User: The target is a DUF2750 domain-containing protein from Mesorhizobium: MENNAKPDLSSVTRLPSANISTGDDELDSARIEARQYLEFYTWVSAIKDEYLGYAAEGVIYIFLFEIETRRPDVNPWTWVIVGDVPPTYLPADDGKTPFEALDGYIGALEDWVEAARTGKSVAKLIPVNIEANPANAEMLASRLKFLDEKILPELKR

The starting design is a 64-residue minibinder: MSDRPLTPEEFEEAMEEVFALLEEAFGFGYPWHREFLKKHADNPEAAQRYLESLGEKVERRLRR

This is the structural model for those sequences.
Amino acid sequence: MENNAKPDLSSVTRLPSANISTGDDELDSARIEARQYLEFYTWVSAIKDEYLGYAAEGVIYIFLFEIETRRPDVNPWTWVIVGDVPPTYLPADDGKTPFEALDGYIGALEDWVEAARTGKSVAKLIPVNIEANPANAEMLASRLKFLDEKILPELKR
Amino acid sequence: MSDRPLTPEEFEEAMEEVFALLEEAFGFGYPWHREFLKKHADNPEAAQRYLESLGEKVERRLRR
Repeated sequence: MENNAKPDLSSVTRLPSANISTGDDELDSARIEARQYLEFYTWVSAIKDEYLGYAAEGVIYIFLFEIETRRPDVNPWTWVIVGDVPPTYLPADDGKTPFEALDGYIGALEDWVEAARTGKSVAKLIPVNIEANPANAEMLASRLKFLDEKILPELKR
Repeated sequence: MSDRPLTPEEFEEAMEEVFALLEEAFGFGYPWHREFLKKHADNPEAAQRYLESLGEKVERRLRR
């Protein structure tokens, strides 16, 4: 029961301490971006461990963080996706692997795209932090199509 | 990286430079980063660190 509430750690690679380079400068930079994004949220009181889930150089990075949280309704296991896409965090509740995290991300952003295309409210959808209009919807849709067709199939289910 | 906080005007100038470089390097201005920084303007030290991370992203892309 408890094992189903937390991600499959065999699907990710534990990263060295945050102050120690991985030896890959692009990965180090993406990792910093992901950490800085997550640390904006006041309910994140600490980041305990950091893992790499997937890396496609110049396109997308999927990290898993184990955090300390001030909010009991927030899963302390959190995916963070950065790269050539809007950064976001996703709780690990229903996504146990990098594949499931990315699949859920794509689906959530497709809902946002559809609402933005049709002038519907995005207030209850995943935050994208851009104006919800058809031009931005098409720009994002193009990136999501690439992720869905070229990146997601490379990840192991 | 920076040991001193930028003034609000210095931060705005840095932000405009970083986003201009993002557009040059990637062909796209990444408006979601700009809007995210605006949304969190009440935390200027964190905003400065976030902006610095975007500068590193640009530098790496231009080096390739």

What is the site like?

Expert: The target's helices supply acidic E26, E33 and E39, aromatic Y37 and F40, and also M139 and R143. Its loops add G83 to P87 and V128 to I130. All structures and outcomes here are computed, not measured. Each step mutates the incumbent, the best binder so far.

User: What does W32→Y do?

Expert: It underperforms the starting design in silico. Neither the start nor this helix 2 variant is placed reliably on the target, so contacts cannot explain the difference. W32 stays.

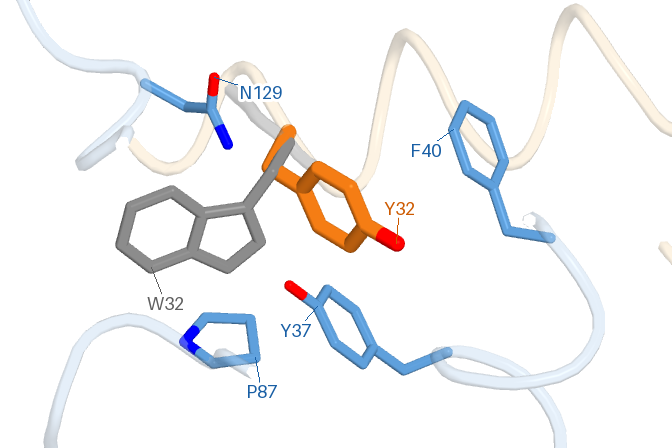
W32→Y near target Y37, F40, P87 and N129, with the old binder overlaid on the new pose, the old side chain gray, the new orange and target residues blue. Only one of the repeated predictions is pictured each time, with dashes for its possible hydrogen bonds; the text counts only contacts that most of the models share.

User: And F36→L?

Expert: The modelled interface improves greatly. The binder now takes a definite pose, with L36 in helix 2 resting against target Y37, P87 and N129. Leucine is still hydrophobic but smaller, and may fit where the rigid ring does not. This becomes the incumbent.

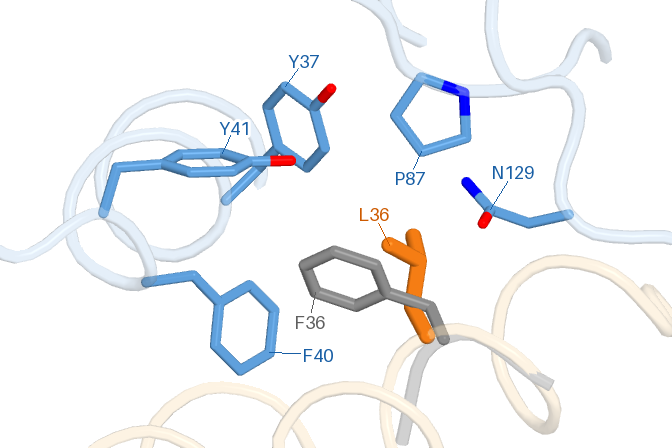
F36→L among target Y37, F40, Y41, P87 and N129.

User: What about N43→Q?

Expert: The modelled interaction gets stronger, and the mutation is kept. In a binder loop, N43 only grazes target F40, whereas Q43 hydrogen-bonds to its backbone, probably thanks to the extra methylene's reach. Binder H40 meanwhile loses contact with target Y41.

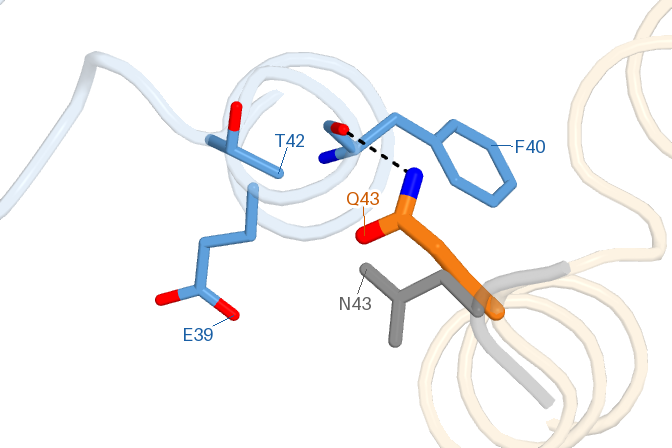
N43→Q beside target E39, F40 and T42.

User: How does Y30→A + W32→Q fare?

Expert: It underperforms badly in silico and is dropped. In the incumbent, loop residue Y30 hydrogen-bonds to target D84, while W32 nestles among target D84 to P87, N129, I130, M139 and R143. Without both rings, no reliable pose remains, though this step cannot apportion the loss.

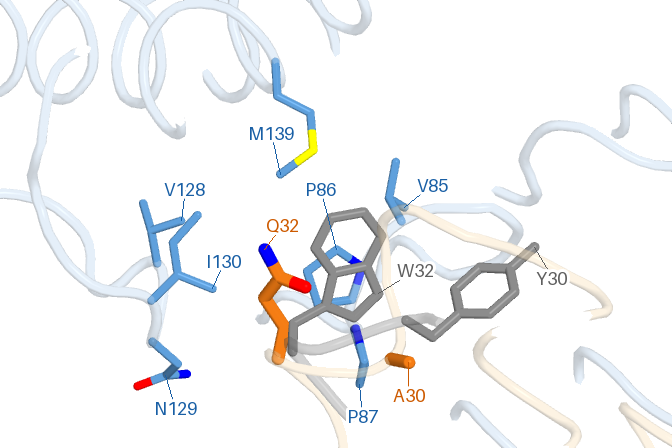
Y30→A + W32→Q, with target V85, P86, P87, I130 and M139.

User: And E35→H + Y50→N?

Expert: The modelled interface deteriorates sharply, so the incumbent stands. Its E35, in helix 2, touches target N129, and its Y50, in helix 3, lies against target Q36, Y37 and F40. The variant's placement is uncertain. Losing tyrosine's broad surface is a plausible cause, but H35 may contribute.

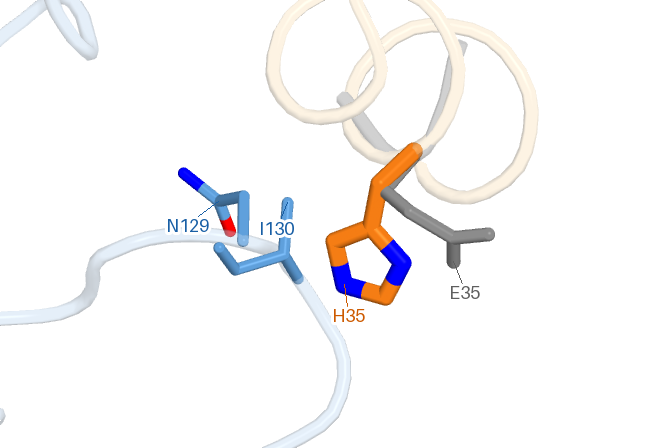
E35→H overlaid on the earlier design's pose, near target N129 and I130.

User: What happens with Y30→H + L37→V?

Expert: The modelled interaction gets much weaker, and neither is kept. Histidine preserves the hydrogen bond and contact with target D84, while shortening binder L37 in helix 2 removes a glancing touch on target F40. These small contact changes do not explain so large a drop.

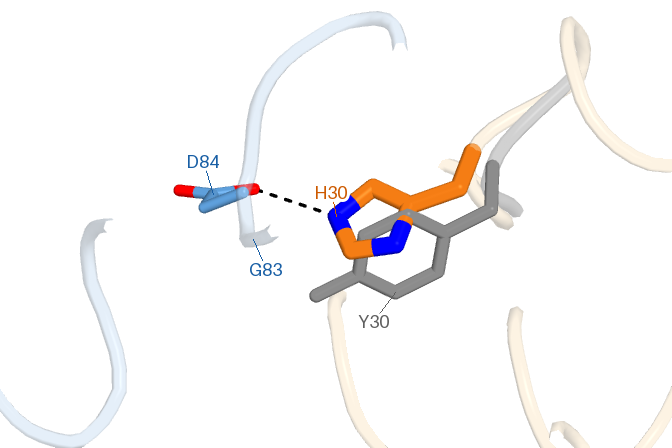
Y30→H beside target G83 and D84.

User: And Y30→F + E35→D?

Expert: This pair heavily underperforms the incumbent in silico. Binder F30 still meets target D84 but lacks the hydroxyl to hydrogen-bond with it. Binder D35 keeps the contact with target N129, and binder Q43 settles against target F40. The missing bond may matter, although the histidine variant retains it and also loses.

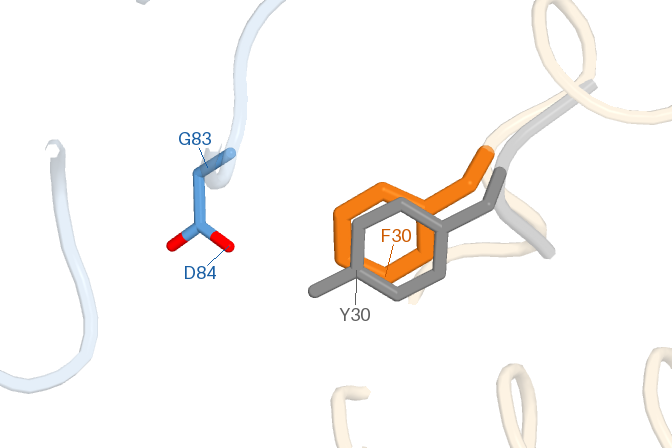
Y30→F next to target G83 and D84.

User: What does Y30→R do alone?

Expert: The modelled interface deteriorates greatly, so Y30 stays. Arginine trades tyrosine's hydrogen bond for a salt bridge with target D84. Elsewhere, binder R49 loses target Q36, and binder Y50 loses target Y37. Pairing with D84 seems insufficient in itself; tyrosine's shape may help seat the wider interface.

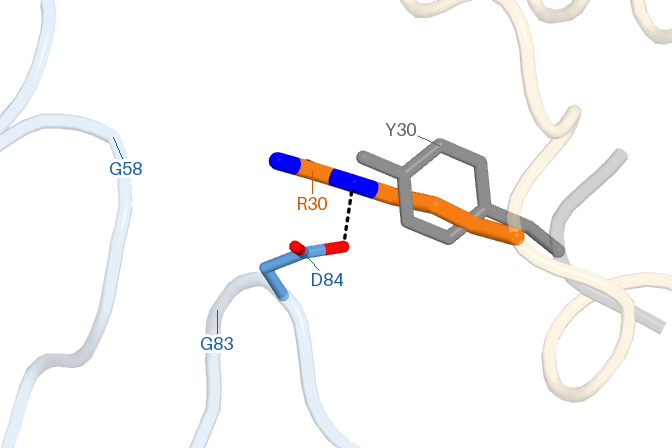
Y30→R with target G58, G83 and D84.

User: How about W32→Y + R60→Y?

Expert: In silico, it underperforms by a wide margin. The smaller ring at binder position 32 picks up target V128 but gives up D84, P87, N129 and R143. In helix 3, Y60 touches target D25 and S29 but cannot form arginine's salt bridge with D25. Binder H33 gains a hydrogen bond while Y30 and R49 lose theirs. Either mutation could be responsible, and both are discarded.

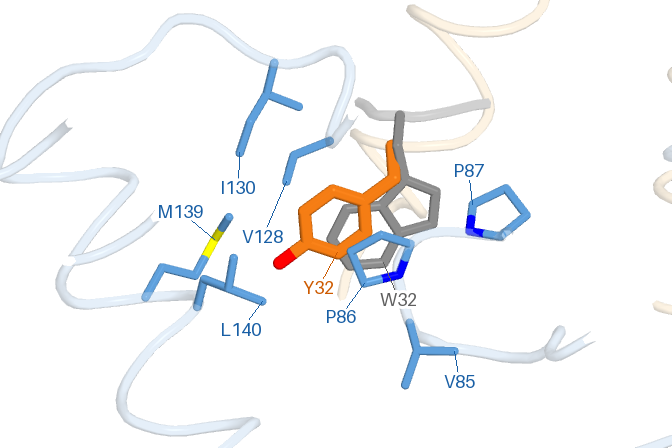
W32→Y among target V85, P86, V128, I130 and M139.

User: And H40→Y + K57→R?

Expert: The modelled interaction becomes far weaker, leaving the incumbent in place. Its H40, in helix 2, leans on target F40, and its K57, in helix 3, forms a salt bridge with target E33. The variant has no dependable pose. Arginine preserves the charge, so added bulk at either position may be the trouble.

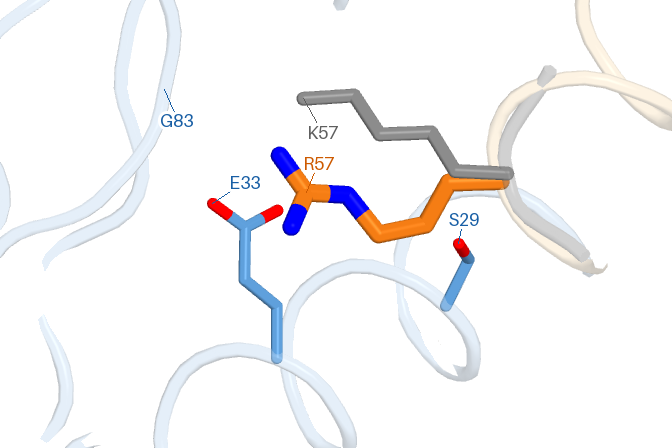
K57→R overlaid on the earlier design's pose, near target S29, E33 and G83.

User: What comes of W32→F + K39→Y?

Expert: The modelled interface deteriorates steeply, and the pair is dropped. Binder F32 reaches target V128 and L140 but loses D84, P87, N129 and R143. Further along helix 2, binder K39 hydrogen-bonds to target N129, which Y39 merely brushes. Every replacement for W32 so far is smaller and appears in a losing variant, suggesting that this largely hydrophobic pocket suits the full indole.

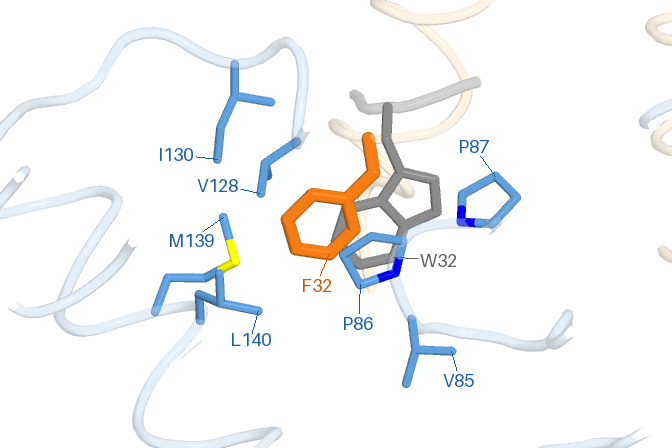
W32→F among target V85, P86, V128, I130, M139 and L140.

User: And L54→A?

Expert: It underperforms severely in silico, so L54 remains. This helix 3 leucine only skims target E33, yet with alanine the binder cannot be placed reliably. Target contacts do not account for that; perhaps leucine supports the binder's own fold.

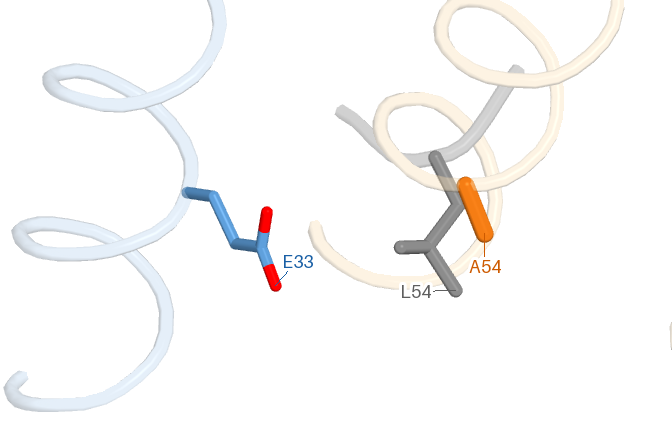
L54→A near target E33.

User: What about F28→L?

Expert: The modelled interaction gets much weaker. Binder loop residue F28 lies against target M139 and R143, whereas leucine reaches only R143. Binder L36 also loses target N129. A flat aromatic face probably covers the methionine and arginine better, and F28 is retained.

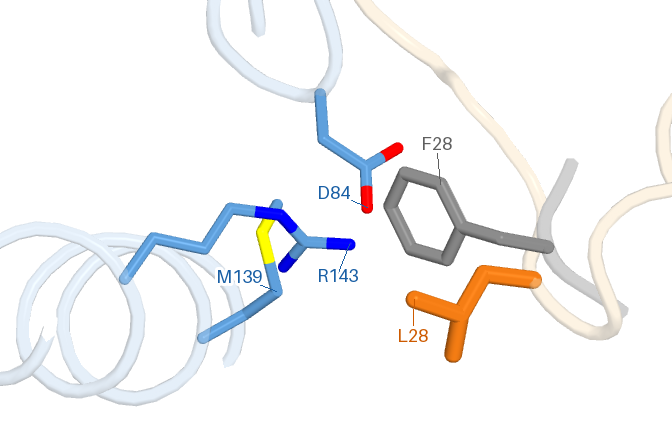
F28→L with target D84, M139 and R143.

User: How does E35→S + A46→K do?

Expert: It outperforms the incumbent in silico and replaces it. Binder S35 stays against target N129 and adds a hydrogen bond to its backbone. In helix 3, K46 keeps alanine's contact with target F40 and extends to target E39, bonding to its backbone. Binder S53 and R60 gain hydrogen bonds to target Q36 and S29, respectively, while binder Y50 loses target Y37. A more positive binder may suit this acidic target, but neither mutation is tested alone.

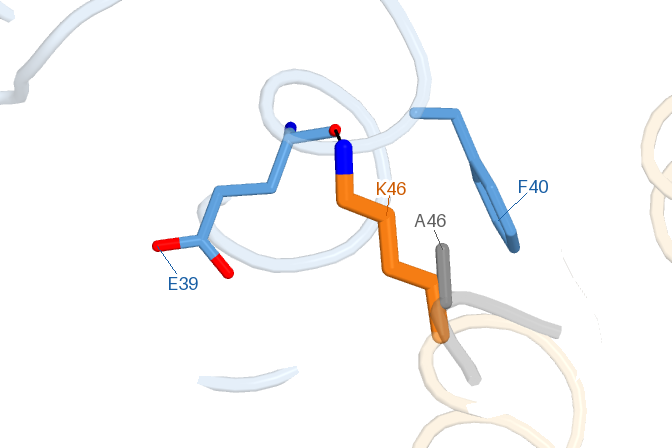
A46→K beside target E39 and F40.

User: And Q43→V?

Expert: The modelled interface deteriorates, so Q43 stays. Valine's short, nonpolar side chain cannot hydrogen-bond to the backbone of target F40 and finds no lasting contact. Together with asparagine's result, this suggests a need for both reach and a polar tip.

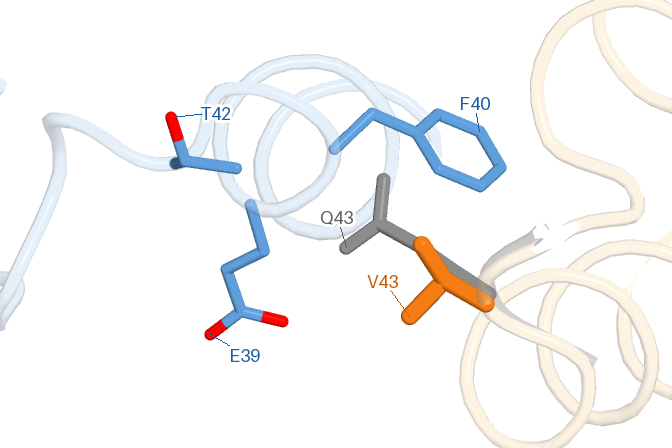
Q43→V near target E39, F40 and T42.

User: What does S53→L + V58→A do?

Expert: The modelled interaction gets stronger, and both helix 3 mutations carry forward. Binder position 53 exchanges a hydrogen bond with target Q36 for packing against target I32 and E33, and binder R49 gains a salt bridge with target E39. Binder position 58 has no persistent target contact either way. Leucine's nonpolar surface could explain the gain, but an indirect effect of A58 remains possible.

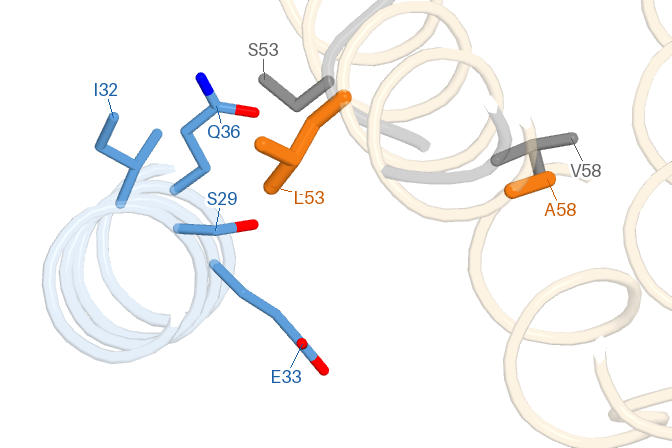
S53→L + V58→A, with target S29, I32, E33 and Q36.

User: Which design is best overall?

Expert: The one carrying E35→S + F36→L + N43→Q + A46→K + S53→L + V58→A. It far outperforms the start in silico and has a confidently predicted interface.

Its sequence is: MSDRPLTPEEFEEAMEEVFALLEEAFGFGYPWHRSLLKKHADQPEKAQRYLELLGEKAERRLRR

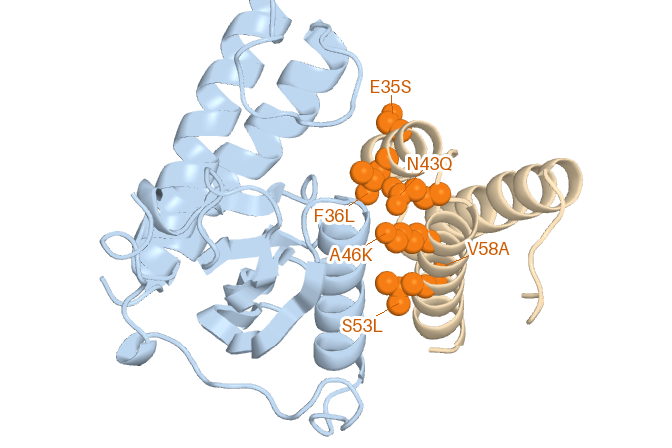
The whole final complex, with the target pale blue, the binder pale orange and side chains that differ from the start as orange spheres.

User: What does this target want from a binder?

Expert: The predictions favor an aromatic cluster on the binder: F28 against target M139 and R143, Y30 bonded to target D84, and W32 among target V85 to P87, I130 and M139. Beside target Y37 and F40, they prefer leucine at binder position 36, with binder H40 and Y50 also covering F40, and L53 meeting target I32.

They also favor polar side chains that reach the target's backbone: binder S35 to N129, Q43 to F40 and K46 to E39. Binder K39 bonds to target N129 too, while basic R49, K57 and R60 pair with target E39, E33 and E26, respectively.

Single mutations argue against tyrosine at binder position 32, leucine at 28, arginine at 30, phenylalanine at 36, short side chains at 43 and alanine at 54. The predicted case against changing binder L37, K39, H40, Y50, K57 or R60 is less certain, because it rests on paired mutations.